# Reshaping a nanobody against acetolactate synthase, step by step

Target, acetolactate synthase from Bacteroidota (possibly a single domain of it): MKTIKQISIFLENQRGKLSDILTALKDENIEIQAASVADTIDYGILRLITSNQVKASELLSAKGHLVIINEVLAIEVESDTAAFANAIDVLTSGGCTINYLYTFHKAGKLVLIIRPSNLEKAEKVALSNGLNLIRGWE

Starting nanobody: QVQLQESGGGLVQAGGSLRLSCAASGSISSSNFMGWYRQAPGKQRELVAVIGSKQSLFADSVKGRFTISRDNAKNTVYLQMDSLRPEDTAVYYCNADLVNRNPEDYWGQGTQVTVSS

Modelled complex:
């Protein structure tokens, strides 16, 4: 399956400290390429794409953070709104539901990080319609 | 499509124990946070415990008394509640897909726990 690893970190509304996580990554020279915070009254989730997902997840887990690794799609498109819109239209027209997405720029392109409700279906729809699924950037 | 079924609630005397379970049907990623929340009458829903792949997290009020575990093959999370107190009385809700932040789709119906003195 053409997916990438995302780090997900559970944040308590009062005790999950974003600054502690950032400091830990900084101290180990791990770069954050993309981040997304989903926050509600009940809890938050910090989502990270880093330069070294294995090292980052192990480090943060060892420091007592509640950490998991998720599979997500990474779709590389031209860095413009029309390319973004087309990628989303492909997935939704193919019957996919997107749970969340966030983006970052790399090498002049836009990378869409997408968690669909059905990962296998979304991968198939994306590939069948010529979207550029990437497996990672190092 | 995902349905959650909490079970194991009931009436118990203070100092007693209960074991809650929550089974998820449908497609849930095994790489997820699963957890328990509770809501007492007139209070806000509060976190009780959450479990990831290696670590778990507990509300301060239940640390040392409650244990959380999961069976990924069954998509089931368990809450072992020991040394129960009257203030633990609440409806307990599970969520088996916390990482996706769409809680309406994945909250169970709840199971009542009542602790008598």
């Amino acid at each position: 399956m053409k997916t990438i690893k995302q780090i997900s970190i559970f944040l308590e509304n009062q005790r999950g400290k974003l600054s502690d996580i950032l400091t830990a990554l900084k101290d180990e020279n791990i770069e954050i390429q993309a981040a997304s915070v989903a926050d509600t009254i009940d809890y938050g989730i910090l989502r990270l794409i880093t330069s070294n997902q294995v090292k980052a997840s192990e480090l943060l887990s060892a420091k007592g953070h509640l950490v998991i690794i998720n599979e997500v799609l990474a779709i590389e498109v031209e860095s413009d709104t029309a390319a973004f819109a087309n990628a989303i239209d492909v997935l939704t027209s193919g019957g996919c539901t997107i749970n969340y997405l966030y983006t970052f720029h790399k090498a002049g392109k836009l990378v869409l990080i997408i968690r669909p409700s059905n990962l296998e279906k979304a991968e198939k729809v994306a590939l069948s319609n010529g979207l550029n699924l990437i497996r990672g950037w190092e | 499509q995902v349905q959650l079924q909490e079970s194991g609630g009931g009436l118990v005397q203070a100092g007693g124990s209960l074991r809650l379970s929550c089974a998820a049907s449908g497609s849930i990623s095994s790489s997820n946070f699963m957890g328990w929340y509770r809501q007492a009458p007139g209070k806000q829903r509060e976190l009780v415990a959450v479990i990831g792949s290696k670590q778990s997290l507990f509300a301060d009020s239940v640390k040392g008394r409650f244990t959380i575990s999961r069976d990924n093959a069954k998509n089931t999370v368990y809450l072992q509640m020991d040394s129960l107190r009257p203030e633990d009385t609440a409806v307990y809700y599970c969520n088996a897909d916390l990482v996706n932040r769409n809680p309406e789709d994945y909250w169970g119906q709840g199971t009542q726990v009542t602790v008598s003195s």

Acetolactate synthase catalyses an early step in making branched-chain amino acids. Residues are numbered sequentially along each chain shown. Every structure and ranking here is computed, not measured, and any of them could be wrong.

The site is mostly strands and loops. One part is greasy: target residues Ile9, Phe10, Ile45, Leu66, Val67 and Ile68. Around it lie more polar residues, including Asp42, Tyr43, Arg47, Asn70 and Asn99. In the starting model, the binder's Phe33 (CDR1) sits in the greasy part, with Val50 (CDR2) beside it on Phe10 and Leu66. Arg45, from the framework, forms a salt bridge with target Asp42, and the CDR3 backbone hydrogen-bonds to Tyr43 and Arg47.

Each step substitutes one or more binder residues in the best design so far, the parent. A variant that ranks better becomes the next parent; otherwise the parent stays.

## Phe33Tyr and Asn100Lys

Can the aromatic ring at 33 carry a hydroxyl, while a CDR3 asparagine becomes a lysine? In the parent, Phe33 lies against Ser8, Ile9, Phe10, Ile45, Leu66, Val67 and Ile68, and Asn100 rests on Asn99.

The variant ranks far worse. The model no longer places the binder reliably, so no new contacts can be read. Tyrosine brings a polar group to a greasy site and lysine adds a charge; either may contribute, and the pair can't be separated.

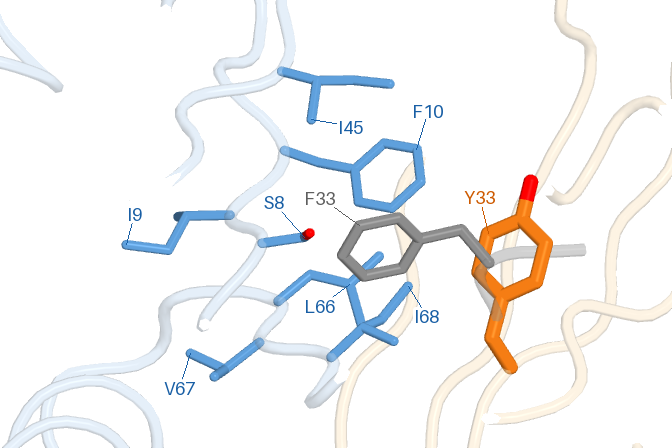
Phe33Tyr near target residues Ser8, Ile9, Phe10, Ile45, Leu66, Val67 and Ile68, with the old side chain gray, the new one orange and the target blue. Throughout, dashed lines are the polar contacts of just the one model drawn; the description keeps to bonds found in a majority of the models.

## Phe33Asp, Val50Thr and Lys54Arg

What if position 33 carries a negative charge, Val50 becomes threonine and Lys54 becomes arginine? Phe33 fills the greasy site, Val50 touches Phe10 and Leu66, and Lys54 has no lasting contact with the target.

This scores far below the parent, again without a dependable pose. A charge among hydrophobic side chains is a likely culprit, though the threonine also adds polarity nearby.

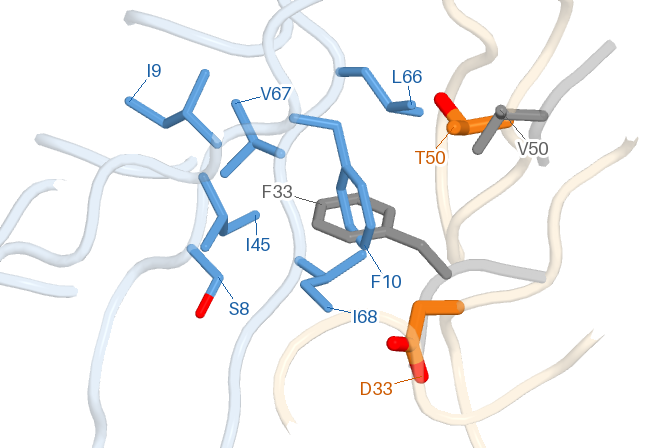
Phe33Asp and Val50Thr near target residues Phe10, Leu66 and Ile68.

## Phe33Leu and Ser53Met

Would a greasy but non-aromatic side chain serve at 33, with a longer one at Ser53? Ser53, in CDR2, only grazes Ile68.

The variant ranks worse. Leu33 keeps Phe10, Leu66 and Ile68 but loses the rest of phenylalanine's contacts, and Met53 still only grazes Ile68. Leu57 gains Phe10, while Val99 lets go of Ile68. Leucine's smaller side chain probably covers less of the site.

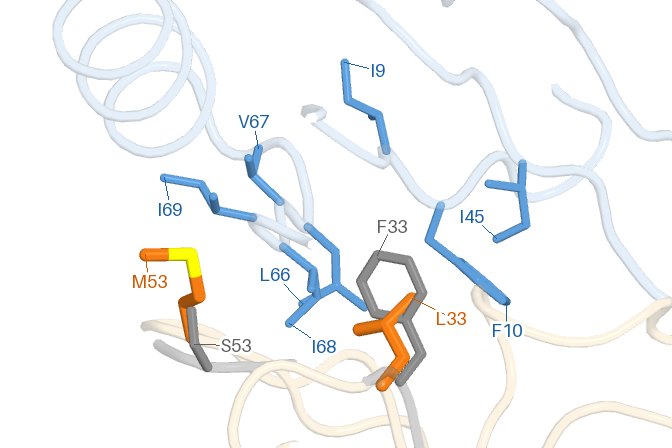
Phe33Leu and Ser53Met near target residues Phe10, Leu66, Val67 and Ile68.

## Phe33Leu, Phe58Val and Asn100Pro

How does leucine at 33 fare alongside Phe58Val and Asn100Pro? Phe58 lightly meets Glu12, and Asn100 sits on Asn99.

It scores below the parent. The pose shifts: Leu33 retains only Leu66 and Ile68, and neither Val58 nor Pro100 keeps a lasting contact. Tyr37 leaves Asp42, and Val99 loses its backbone hydrogen bond to Arg47. Smaller side chains at 33 and 58 may leave less to hold the pose, but the three effects are tangled.

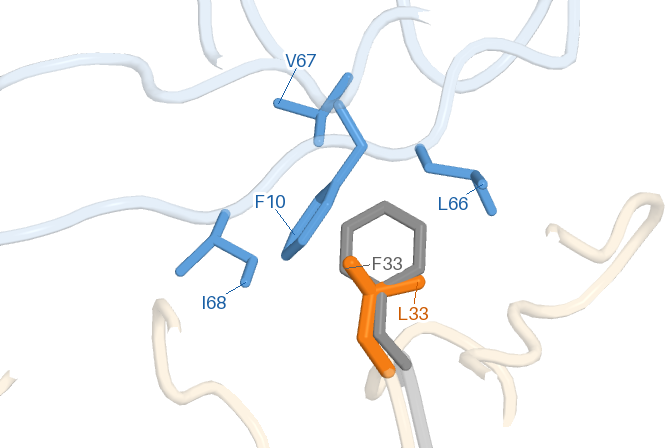
Phe33Leu near target residues Phe10, Leu66, Val67 and Ile68, with the old binder laid onto the new pose.

## Pro103Val

Does it matter if Pro103, in CDR3 and without a lasting target contact, becomes valine?

The two designs rank about level, so the parent stays. Val103 finds no lasting contact either, which fits the result, although Leu98 now reaches Phe10.

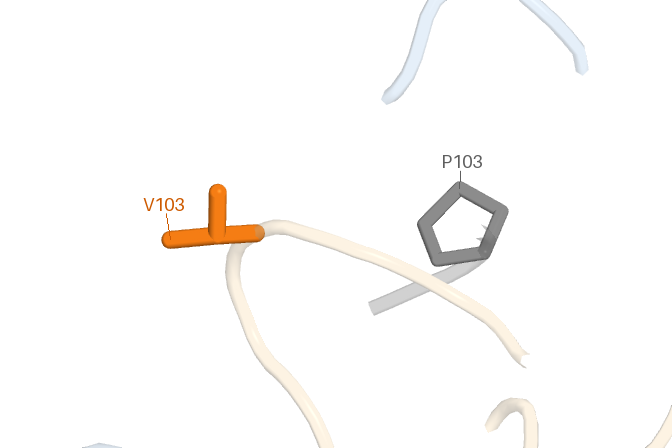
Pro103Val, with the old binder laid onto the new pose and no target residue close enough to be drawn.

## Asn32Ser and Ser56Thr

Can two lightly engaged loop residues be exchanged for other small polar ones? Asn32 brushes Ile68 and Ser56 brushes Leu66.

The score is essentially unchanged, and the parent is kept. Ser32 and Thr56 make the same faint contacts as before, as might be expected from such similar side chains.

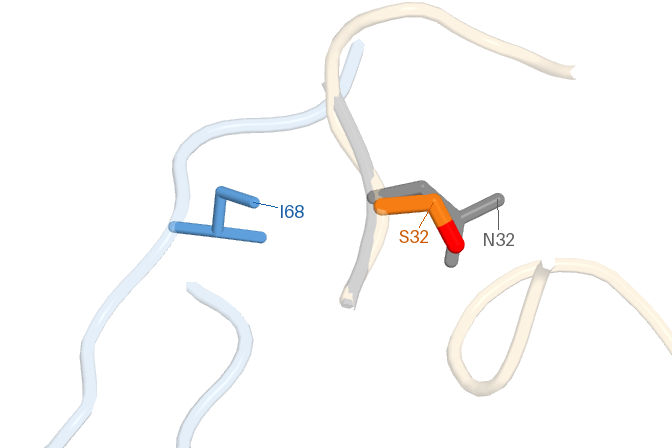
Asn32Ser near target residue Ile68.

## Arg101Leu

What happens when a charged CDR3 residue turns greasy? Arg101 makes only slight contact with Arg47.

This variant ranks better and becomes the parent. Leu101 now rests on Ala38, Asp39, Tyr43 and Ile45. With a single substitution, the gain belongs to it: the likely reason is that a positive charge facing target Arg47 gives way to a hydrophobic side chain with greasy neighbors.

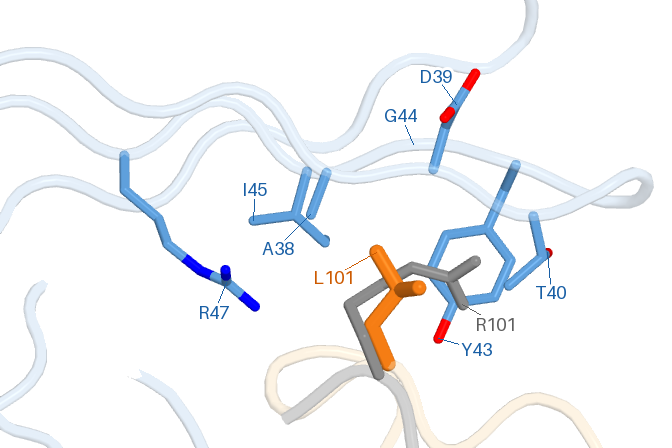
Arg101Leu near target residues Ala38, Asp39, Tyr43, Ile45 and Arg47.

## Asn100Gly and Pro103Val

Can Asn100 lose its side chain while Pro103 becomes valine? In this parent, Asn100 lightly meets Arg47, Asn99, Tyr100 and Arg115, and Pro103 lies against Thr40.

The result falls far below the parent. Gly100 keeps only a faint touch on Arg47, Val103 has no lasting contact, and Leu101 loses Asp39. Glycine has no side chain to replace asparagine's contacts, which may matter here, but the pair can't be untangled.

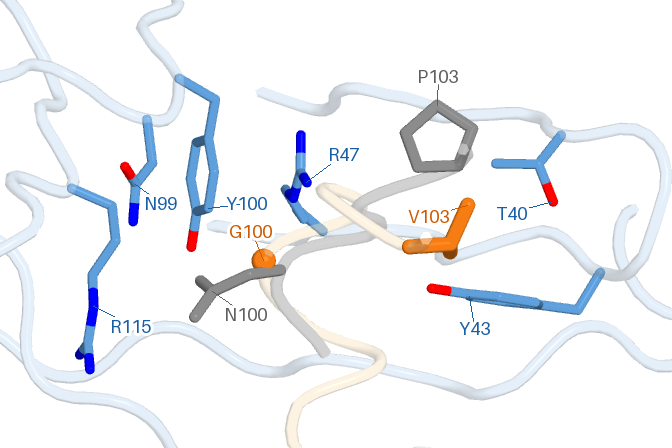
Asn100Gly and Pro103Val near target residues Thr40, Arg47, Asn99, Tyr100 and Arg115.

## Asn32Val, Val50Tyr and Leu101Asn

Will the interface take valine at 32, a bulky tyrosine at 50 and a polar asparagine at 101? Asn32 grazes Ile68, Val50 touches Phe10 and Leu66, and Leu101 covers Ala38, Asp39, Tyr43 and Ile45.

It ranks far worse, and the binder's placement is no longer reliable. Tyrosine may be too large for valine's place, and asparagine is less suited to greasy neighbors; the data don't say which matters more.

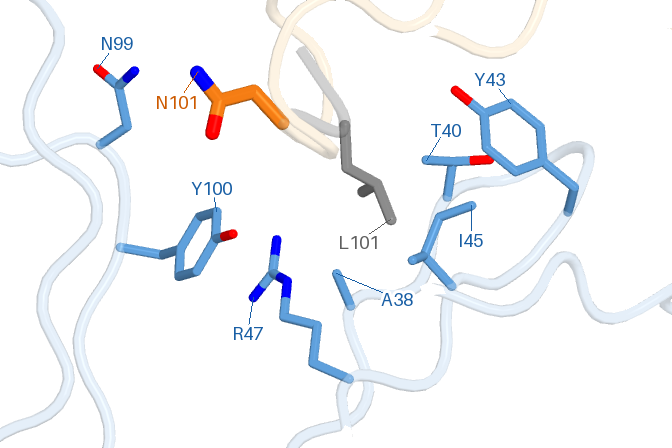
Leu101Asn near target residues Ala38, Tyr43, Ile45 and Arg47.

## Ser53Asn, Ser56Thr and Leu101Lys

Could lysine work at 101, with asparagine at 53 and threonine at 56? Ser53's side chain hydrogen-bonds to the backbone of Val67, Ser56 brushes Leu66, and Leu101 holds its hydrophobic contacts.

The variant scores below the parent. Lys101 only grazes Arg47 and Asn99, Asn53 merely brushes Ile68, and Thr56 behaves like the old serine. Gln55 gains a hydrogen bond to Ser61. Putting a positive charge near Arg47 probably hurts, though Ser53Asn may also play a part.

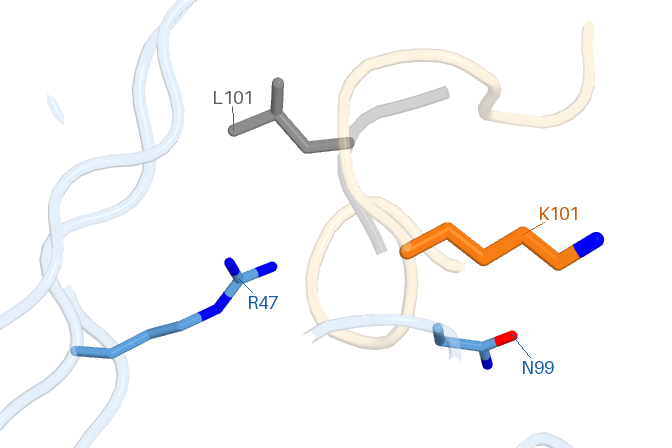
Leu101Lys near target residues Arg47 and Asn99, with the old binder laid onto the new pose.

## Phe33His, Val50Asn and Ser56Ala

Can histidine stand in for Phe33 while Val50 becomes asparagine and Ser56 alanine? The first two sit in the greasy site; Ser56 only skims Leu66.

This one ranks far worse, with no trustworthy pose to read. Two more polar side chains in a hydrophobic setting offer a plausible reason.

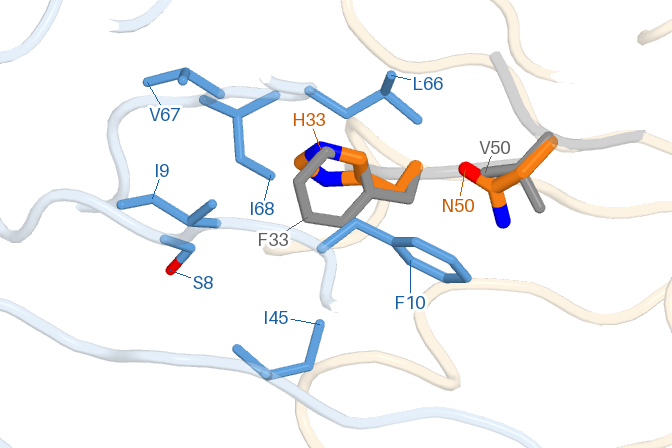
Phe33His and Val50Asn near target residues Ile9, Phe10, Leu66 and Ile68, with the variant laid onto the earlier design's pose.

## Ser31Ala, Phe33Val and Leu98Ile

What if Ser31 loses its hydroxyl, Phe33 shrinks to valine and Leu98 becomes isoleucine? Ser31's side chain hydrogen-bonds to the backbone of Ile69, and its own backbone to Asn70. Leu98 rests on Tyr43 and makes a backbone hydrogen bond to it.

The score drops far below the parent's. The pose shifts: Ala31 has no lasting contact, Val33 keeps only Ile68, and Ile98 moves to Phe10. Asp97 gains a salt bridge with Arg115, but Arg45 loses its own with Asp42. Valine is probably too small to replace phenylalanine, though the losses come together.

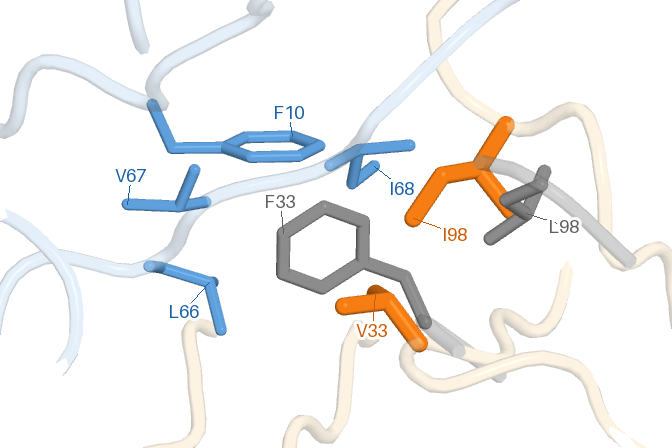
Phe33Val and Leu98Ile near target residues Phe10, Leu66, Val67 and Ile68, with the old binder laid onto the new pose.

## Asp97Val and Pro103Val

Pro103Val returns, now with Asp97Val: what do two valines do in CDR3? Asp97 has no lasting target contact, and Pro103 lies against Thr40.

The variant ranks better and becomes the parent. Val97 settles on Tyr43 and Ile45, and Val103 on Ala38 and Thr40. Val99 gains Ser8, Asn70 and a backbone hydrogen bond to Tyr100, while Ser31 loses both its hydrogen bonds. Replacing a charge with a greasy side chain beside Ile45 likely helps, but the pair shares the credit.

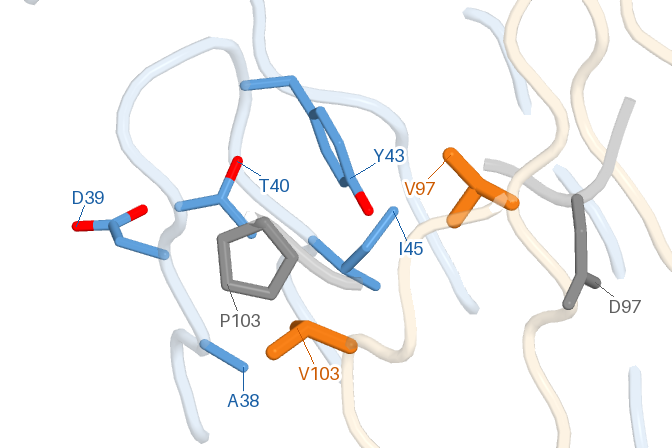
Asp97Val and Pro103Val near target residues Ala38, Thr40, Tyr43 and Ile45, with the old binder laid onto the new pose.

## Gly52Ala, Ser53Asn and Asp105Gly

How does the design respond to a methyl group at 52, asparagine at 53 and no side chain at 105? Gly52 skims Leu66 and Ser53 skims Val67, while Asp105 lies on Tyr43 and its side chain hydrogen-bonds there.

It scores above the parent and takes its place. Ala52 now meets Ile68, Asn53's side chain bonds to the backbone of Val67, and Gly105 keeps Tyr43 through its backbone. Val103 adds Asp39 and Ile45. Alanine's extra methyl may help against Ile68, but the three substitutions can't be ranked.

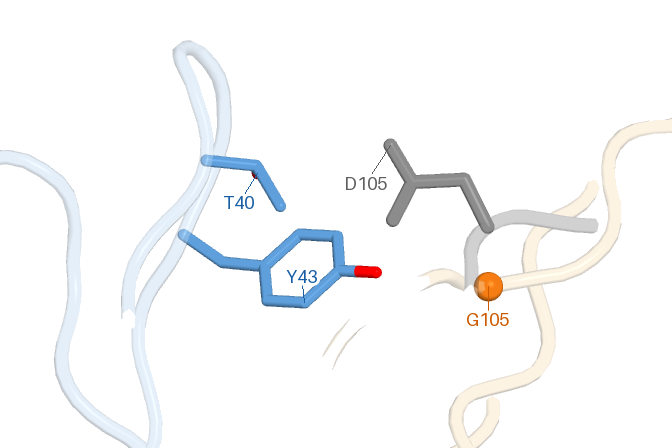
Asp105Gly near target residues Thr40 and Tyr43.

## Ser31Thr, Leu101Val and Gly105Lys

Is there room for threonine at 31, valine at 101 and lysine at 105? Ser31 now only grazes Ile68, and the backbones of Leu101 and Gly105 hydrogen-bond to Arg47 and Tyr43.

The variant ranks far worse, even though Lys105 gains a salt bridge with Asp42 and rests on Thr40. Val101 loses its backbone bond, and Val103 loses Asp39 and its backbone bond to Tyr43. These losses point the right way but don't fully explain so large a drop.

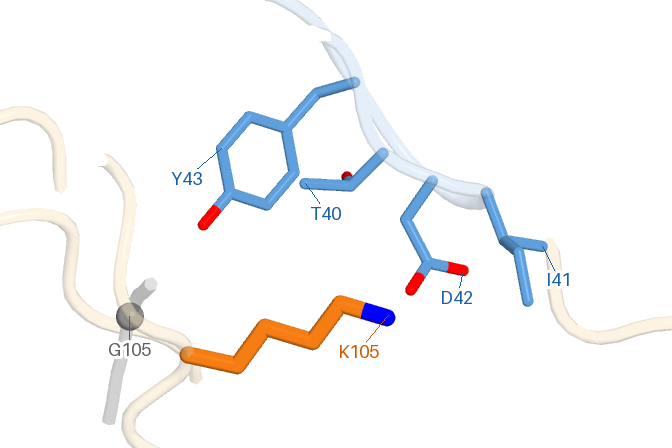
Gly105Lys near target residues Thr40, Asp42 and Tyr43.

## Phe33Leu

What does leucine do at 33 on its own? In this parent, Phe33 contacts Ile9, Phe10, Leu66 and Ile68.

It scores below the parent. Leu33 loses Ile9, Asn53 loses its bond to Val67, and Val97 leaves Ile45. Gln55 and Leu57 pick up other contacts. Here the drop belongs to leucine alone, plausibly because it is smaller and lacks the aromatic ring.

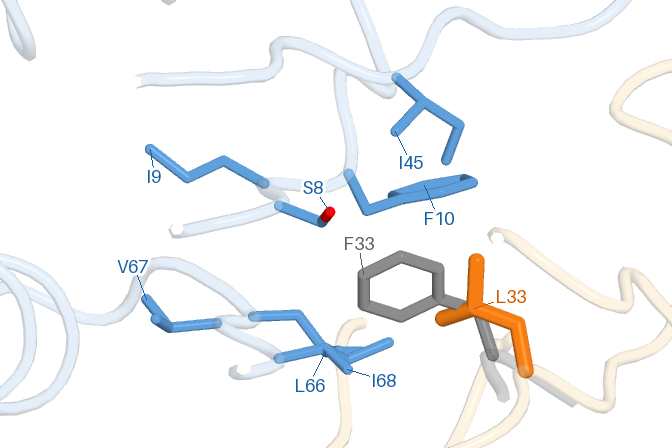
Phe33Leu near target residues Ile9, Phe10, Leu66 and Ile68.

## Ala52Ile, Val99Ile and Gly105Ser

Do larger side chains at 52 and 99, plus a serine at 105, improve the fit? Ala52 meets Ile68. Val99 touches Ser8, Ile68 and Asn70, with backbone bonds to Arg47 and Tyr100. Gly105 bonds to Tyr43 through its backbone.

The variant ranks worse. Ile52 adds Leu66, but Ile99 keeps only Ile68 and the Arg47 bond. Ser105 stays on Tyr43, now bonding through its side chain. Phe33 loses Ile9 and Ile68, and Asn53 loses Val67. The added bulk may disturb its neighbors, though no single substitution can be blamed.

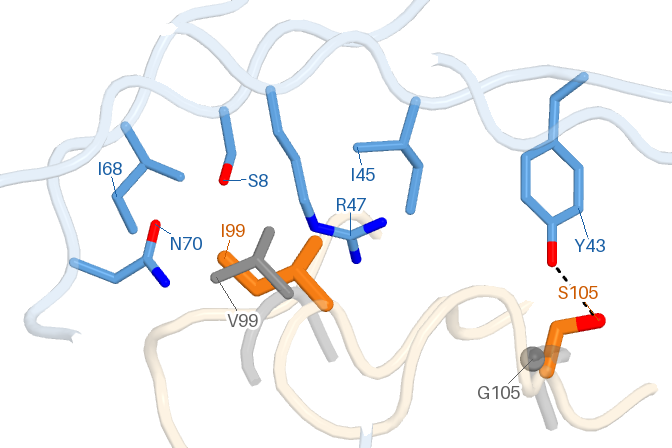
Val99Ile and Gly105Ser near target residues Ser8, Tyr43, Arg47, Ile68 and Asn70.

## The final design

The best design is the parent of that last step. It carries Gly52Ala, Ser53Asn, Asp97Val, Arg101Leu, Pro103Val and Asp105Gly, and ranks far better than the starting nanobody.

Final nanobody: QVQLQESGGGLVQAGGSLRLSCAASGSISSSNFMGWYRQAPGKQRELVAVIANKQSLFADSVKGRFTISRDNAKNTVYLQMDSLRPEDTAVYYCNAVLVNLNVEGYWGQGTQVTVSS

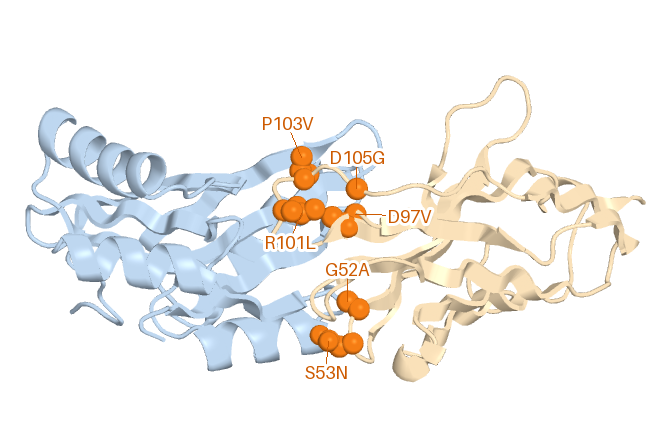
The whole final complex, with the target pale blue, the binder pale orange and the side chains that differ from the start shown as orange spheres.

## What this target wants from a binder

The predictions favor a large, greasy aromatic at 33, facing Ile9, Phe10, Leu66 and Ile68. Leucine ranks worse even alone; tyrosine, aspartate, histidine and valine also fall short, though always in company. Val50 beside it looks best left as it is: threonine, tyrosine and asparagine all appear in much poorer variants, never alone.

In CDR3, leucine at 101 is the clearest gain, and the polar or charged alternatives there rank lower in combination. Valines at 97 and 103 suit the surface around Ala38, Tyr43 and Ile45 as a pair; at 103, valine alone changed little in the starting design. Asn100 seems worth keeping, since lysine, proline and glycine all came with lower ranks. In the final model it hydrogen-bonds to Asn70 and Arg115.

Small residues at 52 and 105 and asparagine at 53 are favored as a set, with their separate shares unknown. The framework's Arg45 keeps its salt bridge with Asp42 in the final model, but was never varied. The things to avoid are charge or added polarity in the greasy site, positive charge at 101 near Arg47, and the assumption that a new contact, even a salt bridge, must improve the predicted binding.